The starting design is a 112-residue nanobody directed at the ribonuclease VapC from Actinomycetes, and it sits against a largely helical face of that target. The structures are models, and every effect on binding comes from a computed assessment of the interface, not from experiment.

Target: MIALDASVLIAVLRSADPHHDAALGVFERDDEFVAHTLTLAEVLTGAVRTGQDQELVDLFTRLGIQELGRLENEALRLARLRAETPLKLPDCCVLLAAESQLAALATFDARLAATAAGRGVSVIGG

Starting nanobody: EVQLVESGGGLVQAGGSLRLSCVASGINVRHHVMAWYRQPPGNERDWVATILASFIAYADSVKGRFTVSRDNAKNTLYLQMNSLEPEDTATYYCWDYNNNIWGQGTLVTVSS

Computed backbone of the complex, before any changes:
């Protein structure tokens, strides 16, 4: 199982993104994908502005991306991550998704990658 | 300028086969989310299939009968349609999600 950061989802959808080929590689893995609700909302914001929001929702479903909804004690778990790491809350949501699902974490954000690795999470991208 | 040009539509008997082509210019189909849609006469466009890299998904109504493939050297997306049914009668469209660009469509008519 692979928990997805917004940077991976954005990069795969944009052929001009410098990480586009690496992002394609994440989705070519024979694996399951999960993303936190706030991560999906972050990516969907651009599609709403261009009127492609429903098409992007449909694509997430077809790619087999499971939305990770509210977790038990989520507010406290996010607060601990925010207090104990250099991460902002959006990245804490990604890390929480990875830790809670015992998943690898896919990201192109160096700070998130380093923080996740330091916490024993397998990182794809880096 | 991005352009998508579908071809290969026509009249076919039920149980027959057709291969549709979508030739792209101005993009590299390898790097885009590409899809096939169809619009039956008097109806809304229906999703048929999506391709992103090696990932391919199909609508339930076409699984096992339709196959999407890509020729990167020709910058062309294909839809192989087998075991055609009268319900498959539609104008078929190629779509580039990344640019939100549609082709002109190619008409497929399946006679009973």
């Amino acid at each position: 199982m692979i928990a997805l950061d917004a940077s991976v989802l954005i990069a795969v959808l944009r052929s001009a993104d410098p990480h586009h080929d690496a992002a394609l590689g994440v989705f070519e893995r024979d694996d399951e994908f999960v993303a936190h609700t706030l991560t999906l909302a972050e990516v969907l914001t651009g599609a709403v502005r261009t009127g492609q929001d429903q098409e992007l929702v449909d694509l997430f479903t077809r790619l087999g991306i499971q939305e990770l909804g509210r977790l038990e004690n989520e507010a406290l778990r996010l607060a601990r991550l925010r207090a104990e790491t250099p991460l902002k809350l959006p990245d804490c949501c990604v890390l929480l998704a990875a830790e809670s699902q015992l998943a690898a974490l896919a990201t192109f954000d160096a700070r998130l990658a380093a923080t996740a690795a330091g916490r024993g999470v397998s990182v794809i991208g880096g | 300028e991005v352009q998508l040009v579908e071809s290969g539509g026509g009249l076919v008997q039920a149980g027959g086969s057709l291969r549709l082509s979508c030739v792209a210019s101005g993009i590299n189909v390898r790097h885009h989310v590409m899809a096939w849609y169809r619009q039956p006469p008097g109806n809304e466009r229906d999703w048929v299939a999506t391709i992103l890299a090696s990932f391919i998904a199909y609508a339930d109504s076409v699984k096992g009968r339709f196959t999407v493939s890509r020729d990167n050297a020709k910058n062309t997306l294909y839809l192989q349609m087998n075991s055609l049914e009268p319900e498959d009668t539609a104008t078929y469209y190629c779509w580039d999600y990344n640019n939100n660009i549609w082709g002109q469509g190619t008409l497929v008519t399946v006679s009973s």

Residues are numbered sequentially along each chain, not by an antibody scheme. The binder's CDR1 loop meets target Ser15, His20 and Asp21. CDR2 covers a hydrophobic patch around target Val12, Leu24 and Leu63, while CDR3 reaches target Leu13, Gln52, Glu55 and Leu56. Every replacement is made in the binder, on the best design so far.

## Mutant 1: Phe55Val

Phe55, in CDR2, packs against target Arg62 and Leu63. Can a smaller valine stand in for it?

Result: The predicted effect is neutral, and the starting design stays. Val55 keeps target Leu63 and trades Arg62 for Phe27, suggesting that the aromatic ring is dispensable.

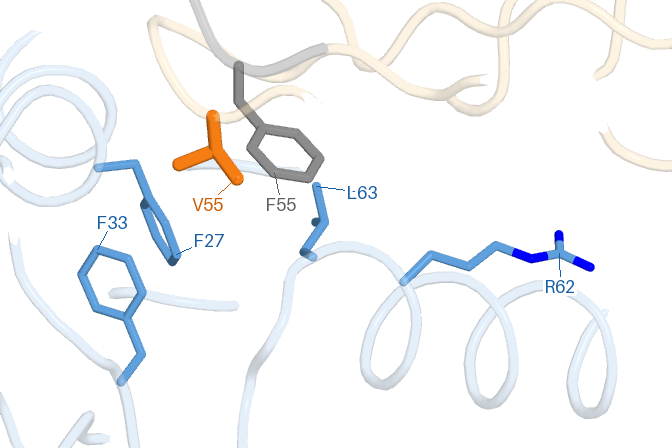
Phe55Val near target Phe27, Arg62 and Leu63, with the old side chain gray, the new one orange and target residues blue. Here and below, any dashes link polar atoms that lie close in one sampled model; the text counts only contacts that most of the models share.

## Mutant 2: Thr50Val and Tyr97Lys

Thr50, in CDR2, grazes target Leu59 and Arg62. Tyr97, in CDR3, packs on target Leu13, Gln52, Glu55 and Leu56, with a backbone hydrogen bond to Gln52. What happens with valine and lysine in their places?

Result: The predicted effect is strongly negative, with no reliable binding pose. Losing the tyrosine's broad packing surface is a plausible cause, but the two replacements cannot be separated.

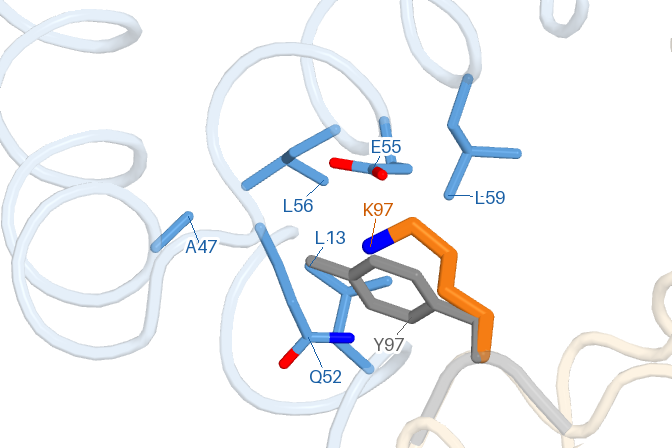
Tyr97Lys, laid onto the earlier design's pose, near target Leu13, Gln52, Glu55 and Leu56.

## Mutant 3: Asn100Tyr

Asn100, in CDR3, rests against target Gln52. How does a large aromatic ring fare here?

Result: The model cannot place this binder with confidence, and the predicted effect is sharply negative. The ring may crowd the site or disturb the loop.

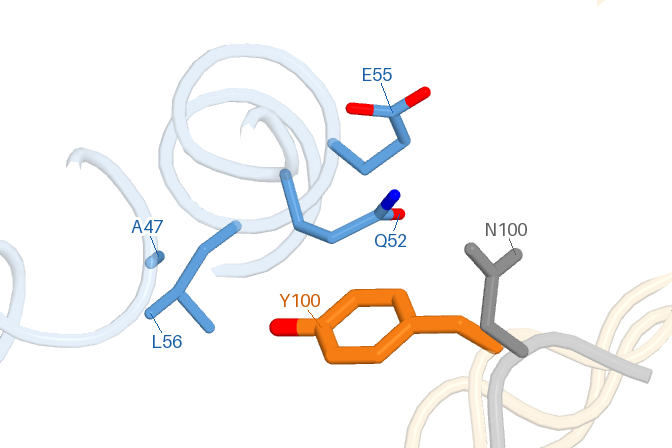
Asn100Tyr near target Ala47, Gln52, Glu55 and Leu56.

## Mutant 4: Leu52Ile

Leu52, in CDR2, packs on target Val12 and Leu63. Does its isomer serve equally well?

Result: The predicted effect is negative. Ile52 keeps target Val12 but exchanges Leu63 for Leu24. Branching nearer the backbone probably fits this patch less well.

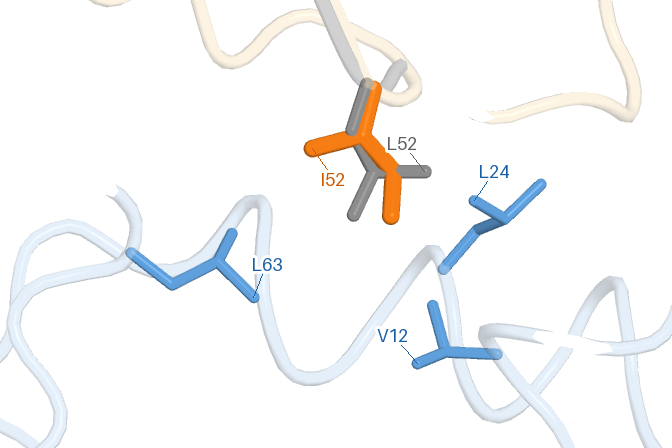
Leu52Ile among target Val12, Leu24 and Leu63.

## Mutant 5: His32Gly

His32, in CDR1, hydrogen-bonds to target Ser15. What follows from removing its side chain?

Result: This replacement has a negative predicted effect. Gly32 only brushes target Ser15 and His20, and hydrogen bonds from binder His31 to target His20 and from binder Asn98 to target Leu13 disappear. The histidine may help hold its neighbours in position.

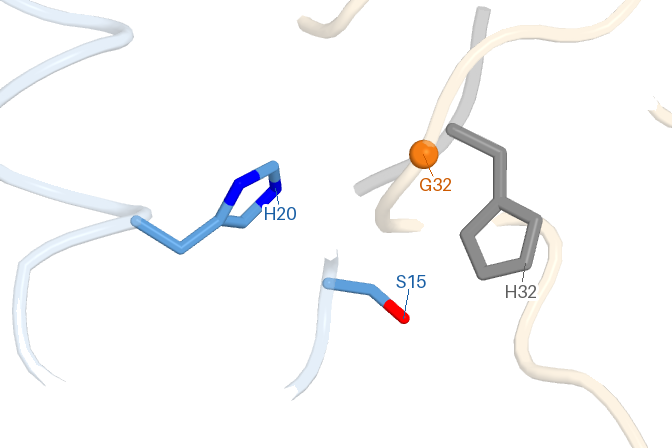
His32Gly beside target Ser15 and His20.

## Mutant 6: Asn98Ala and Asn100Thr

In CDR3, Asn98 hydrogen-bonds to the backbone of target Leu13, and Asn100 touches target Gln52. Can smaller residues replace both?

Result: The predicted effect is strongly negative, and no dependable pose emerges. Alanine cannot form a side-chain hydrogen bond, though the threonine could be just as responsible.

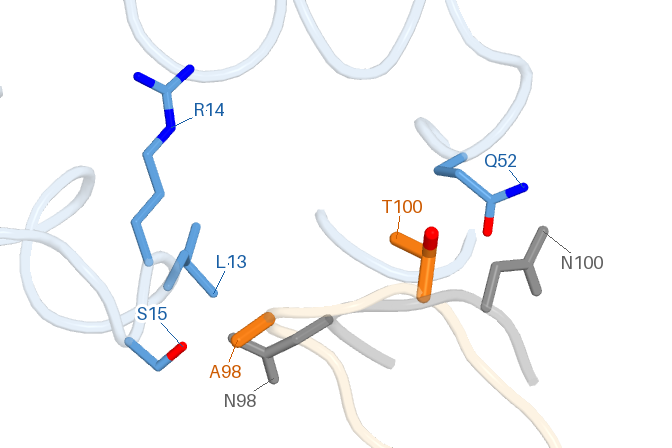
Asn98Ala and Asn100Thr with target Leu13, Arg14, Ser15 and Gln52.

## Mutant 7: Ser54Asp

Ser54, in CDR2, makes only glancing contact with target Glu28. What does an aspartate do there?

Result: The predicted effect is severely negative, leaving the pose uncertain. Repulsion between the new carboxylate and target Glu28 is a likely reason.

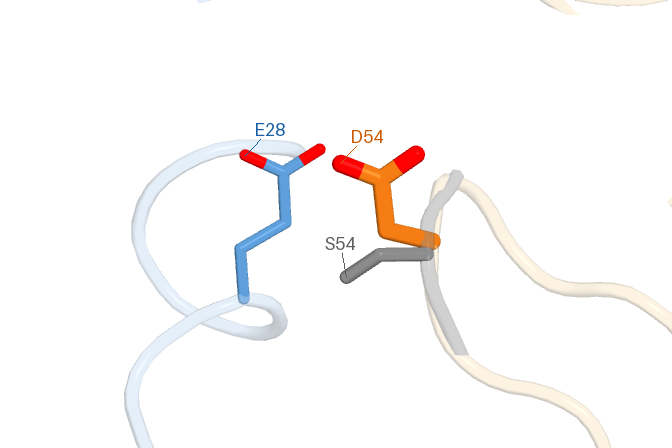
Ser54Asp, laid onto the earlier design's pose, beside target Glu28.

## Mutant 8: His31Asn

His31, in CDR1, packs on target His20, hydrogen-bonds to His20 and Asp21, and adds a backbone hydrogen bond to His20. Will asparagine do the same job?

Result: The predicted effect is negligible, so the starting design remains. Asn31 retains the packing and the backbone bond. The two lost hydrogen bonds apparently contribute little.

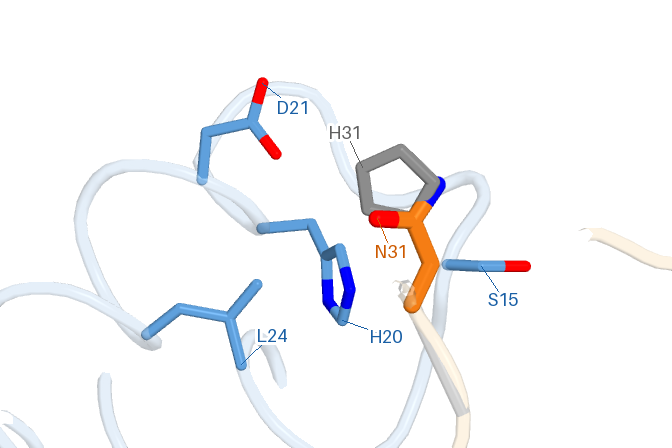
His31Asn near target Ser15, His20, Asp21 and Leu24.

## Mutant 9: Phe55Gln

Phe55 still lies against target Arg62 and Leu63. What if it becomes a flexible, polar glutamine?

Result: The predicted effect is strongly positive, and this mutant becomes the best design so far. Gln55 hydrogen-bonds to the backbone of target Phe27 and Arg29 and packs on Phe27 and Phe33. Its amide probably satisfies backbone groups that neither phenylalanine nor valine can pair with.

The surroundings shift as well. Binder Tyr37 gains a hydrogen bond to target Arg62 and binder Thr50 packs on target Leu63, while binder His32 loses its bond to target Ser15.

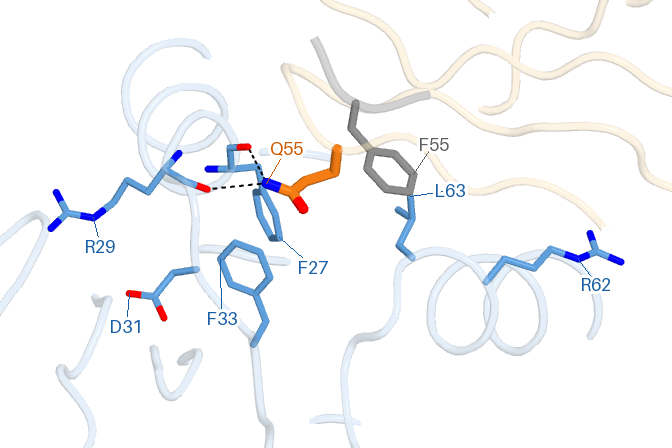
Phe55Gln with target Phe27, Arg29, Phe33, Arg62 and Leu63.

## Mutant 10: Leu52Phe and Ala57Ser

Leu52 now packs on target Val12, Phe27 and Leu63, and Ala57, also in CDR2, touches target Arg62. How do an added ring and an added hydroxyl fare together?

Result: For the pair, the predicted effect is strongly negative. Phe52 keeps the same partners and Ser57 adds a hydrogen bond to the backbone of target Arg62, but binder Thr50 loses target Leu63. The extra bulk may unsettle a snug fit.

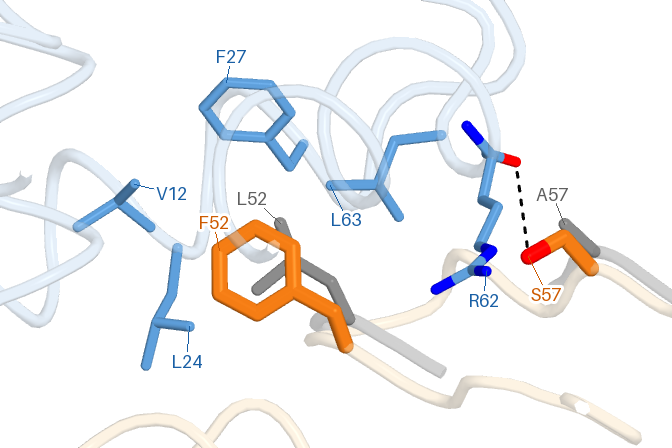
Leu52Phe and Ala57Ser near target Val12, Phe27, Arg62 and Leu63.

## Mutant 11: Ala57Ser

Ala57 packs on target Arg62. What does serine do on its own?

Result: The predicted effect is negative, though milder than for the pair. The new bond to target Arg62 forms again, and binder Thr50 again loses target Leu63, so an extra hydrogen bond need not be a net gain. The comparison implies that Phe52 added a penalty of its own.

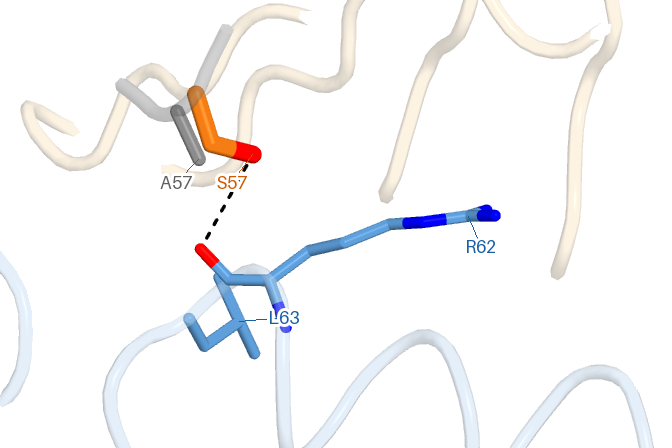
Ala57Ser beside target Arg62 and Leu63.

## Mutant 12: Leu52Thr

Leu52 spans target Val12, Phe27 and Leu63. Can threonine occupy that space?

Result: No trustworthy pose is found, and the predicted effect is strongly negative. Threonine is probably too short and too polar for these hydrophobic neighbours.

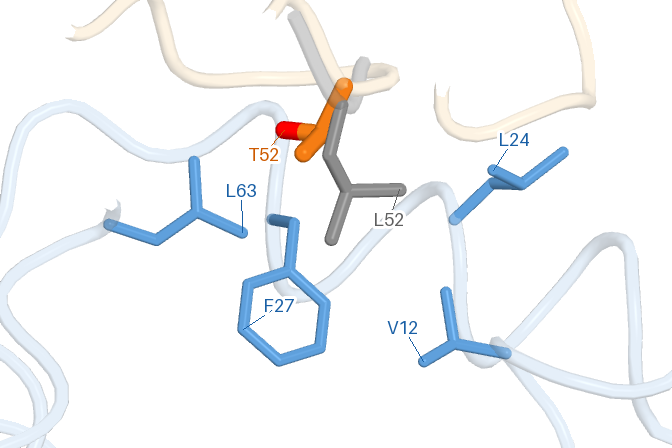
Leu52Thr, laid onto the earlier design's pose, among target Val12, Leu24, Phe27 and Leu63.

## Mutant 13: Arg30Asn

Arg30, in CDR1, began in a salt bridge with target Asp21, but in the best design so far it merely skims target Leu24. Does its charge matter?

Result: The predicted effect is neutral, and the replacement is not kept. Asn30 is equally peripheral, which probably explains the tolerance.

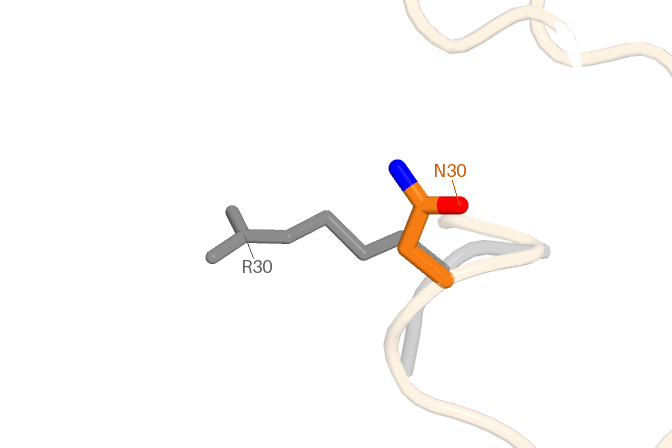
Arg30Asn, with no target residue close enough to be drawn.

## Mutant 14: Asn98His

Asn98 hydrogen-bonds to the backbone of target Leu13. What changes with histidine?

Result: Predicted binding hardly moves, and Asn98 stays. His98 preserves the bond and packs on target Leu13 and Arg14, a gain perhaps offset by binder Thr50 losing target Leu63.

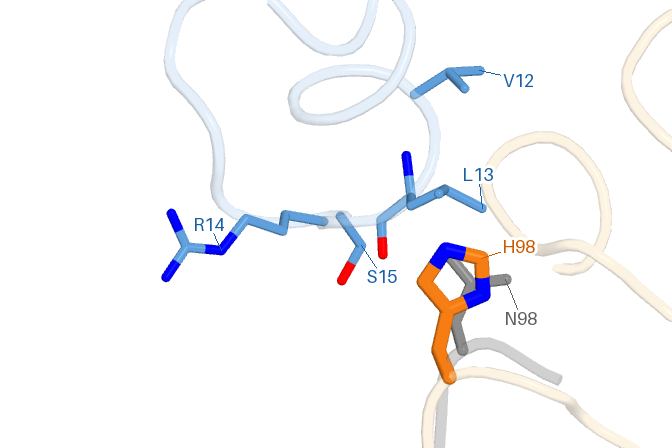
Asn98His along target Val12, Leu13, Arg14 and Ser15.

## Mutant 15: Leu52Val

Leu52 contacts target Val12, Phe27 and Leu63. Is a shorter, purely hydrophobic side chain enough?

Result: The predicted effect is strongly negative. Val52 reaches only target Leu63, and binder Thr50 loses its packing there. With isoleucine, phenylalanine and threonine also faring worse, the site seems to need leucine's particular length and shape.

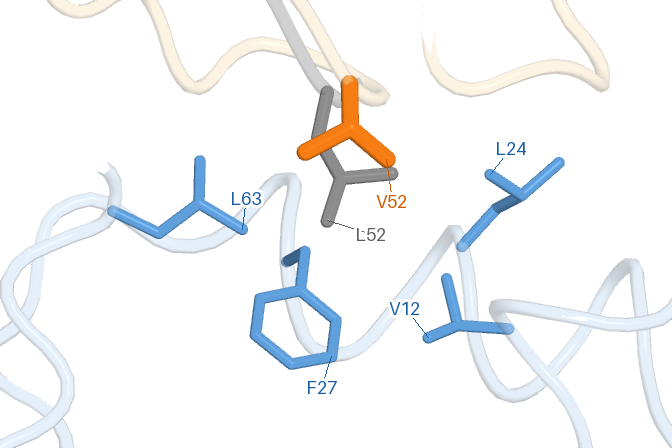
Leu52Val among target Val12, Leu24, Phe27 and Leu63.

## Mutant 16: Thr50Ser and Gln55Asp

Thr50 packs on target Leu63. Gln55 bonds to the backbone of target Phe27 and Arg29 and packs on Phe27 and Phe33. What happens when both are shortened and one becomes acidic?

Result: A large negative effect is predicted. Ser50 scarcely reaches the target, Asp55 packs only on target Leu63, and binder Ser54 loses a bond to the backbone of target Phe27. Aspartate lacks glutamine's reach and hydrogen-bond donor, a likely cause, although the serine may share the blame.

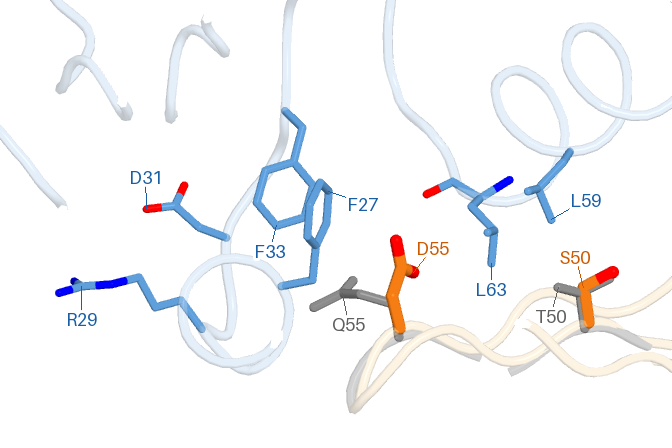
Gln55Asp and Thr50Ser with target Phe27, Arg29, Phe33, Leu59 and Leu63.

## Mutant 17: Arg30Tyr and His31Arg

Arg30 grazes target Leu24, while His31 packs on target His20 and Leu24 and makes a backbone hydrogen bond to His20. What comes of moving the arginine one place along and putting tyrosine behind it?

Result: The predicted effect is positive, and both replacements are carried forward. Arg31 keeps the histidine's contacts, adding a salt bridge to target Asp21 and a hydrogen bond to the backbone of target Ser15. Tyr30 stays peripheral, so Arg31 is the likelier contributor, though neither is tested alone.

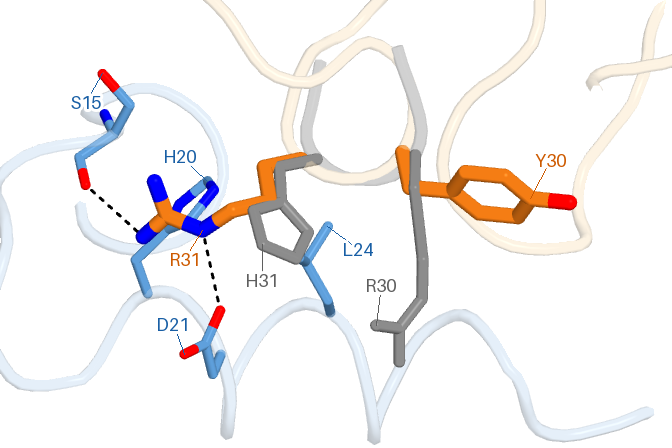
His31Arg and Arg30Tyr near target Ser15, His20, Asp21 and Leu24.

## Mutant 18: Asn98Glu

Asn98 still bonds to the backbone of target Leu13. How does a longer, acidic side chain suit this spot?

Result: Here the predicted effect is positive, giving a new best design so far. Glu98 gives up target Leu13, packs on Arg14 and Ser15, and hydrogen-bonds to both the backbone and side chain of Ser15. Binder Ala57 also gains target Leu63. The two bonds probably anchor this target loop better than the single bond of asparagine or histidine.

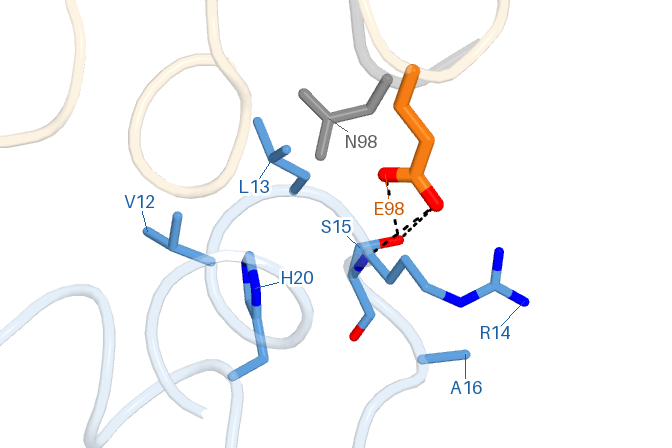
Asn98Glu along target Leu13, Arg14, Ser15 and Ala16.

## Mutant 19: His32Asn and Glu98Met

His32 packs on target Ser15, and Glu98 bonds to that serine and packs on target Arg14. Can asparagine and methionine take over?

Result: The predicted effect is negative, and neither is kept. Asn32 only brushes target Ser15, Met98 just packs on target Leu13, and binder Thr50 and Ala57 lose target Leu63. A weaker hold on Ser15 is a reasonable explanation, and both replacements loosen that hold.

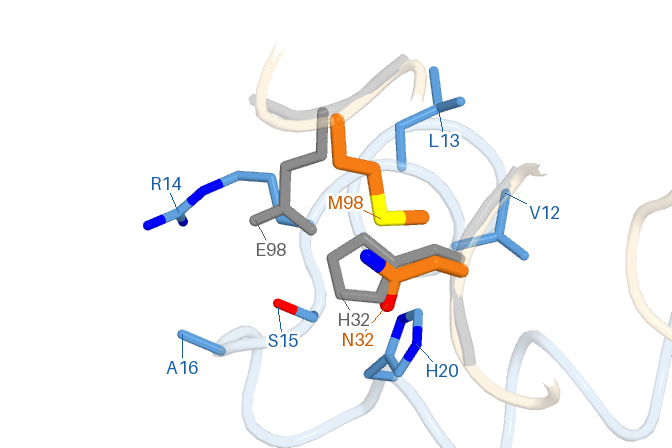
Glu98Met and His32Asn near target Leu13, Arg14, Ser15 and His20.

## What the target wants

The best design overall is mutant 18, which carries Arg30Tyr, His31Arg, Phe55Gln and Asn98Glu. Its modelled interface is confident, and its predicted binding is far better than that of the starting design.

Final nanobody: EVQLVESGGGLVQAGGSLRLSCVASGINVYRHVMAWYRQPPGNERDWVATILASQIAYADSVKGRFTVSRDNAKNTLYLQMNSLEPEDTATYYCWDYENNIWGQGTLVTVSS

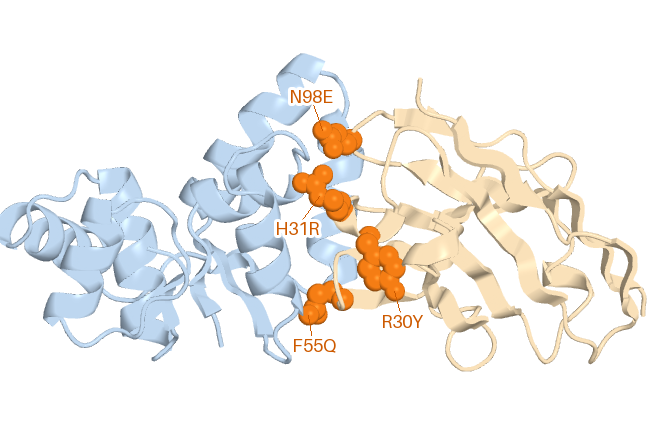
The whole final complex, with the target pale blue, the binder pale orange and side chains that differ from the start as orange spheres.

The predictions favor a closely fitted hydrophobic centre bordered by polar side chains that reach the target's backbone. In CDR2, that means leucine at binder position 52 against target Val12, Phe27 and Leu63, alanine at 57, and glutamine at 55 bonding to target Phe27 and Arg29.

Around target Ser15, they favor histidine at binder position 32, glutamate at 98 and probably arginine at 31, which also pairs with target Asp21. Position 30 appears tolerant. Binder Tyr97 and Asn100 are worth keeping against the helix bearing target Gln52, although Tyr97 is only tested in a pair.

The predictions disfavor reshaping Leu52, stripping the side chain from His32, adding a ring at 100 or a hydroxyl at 57, and placing aspartate in CDR2 near target Glu28.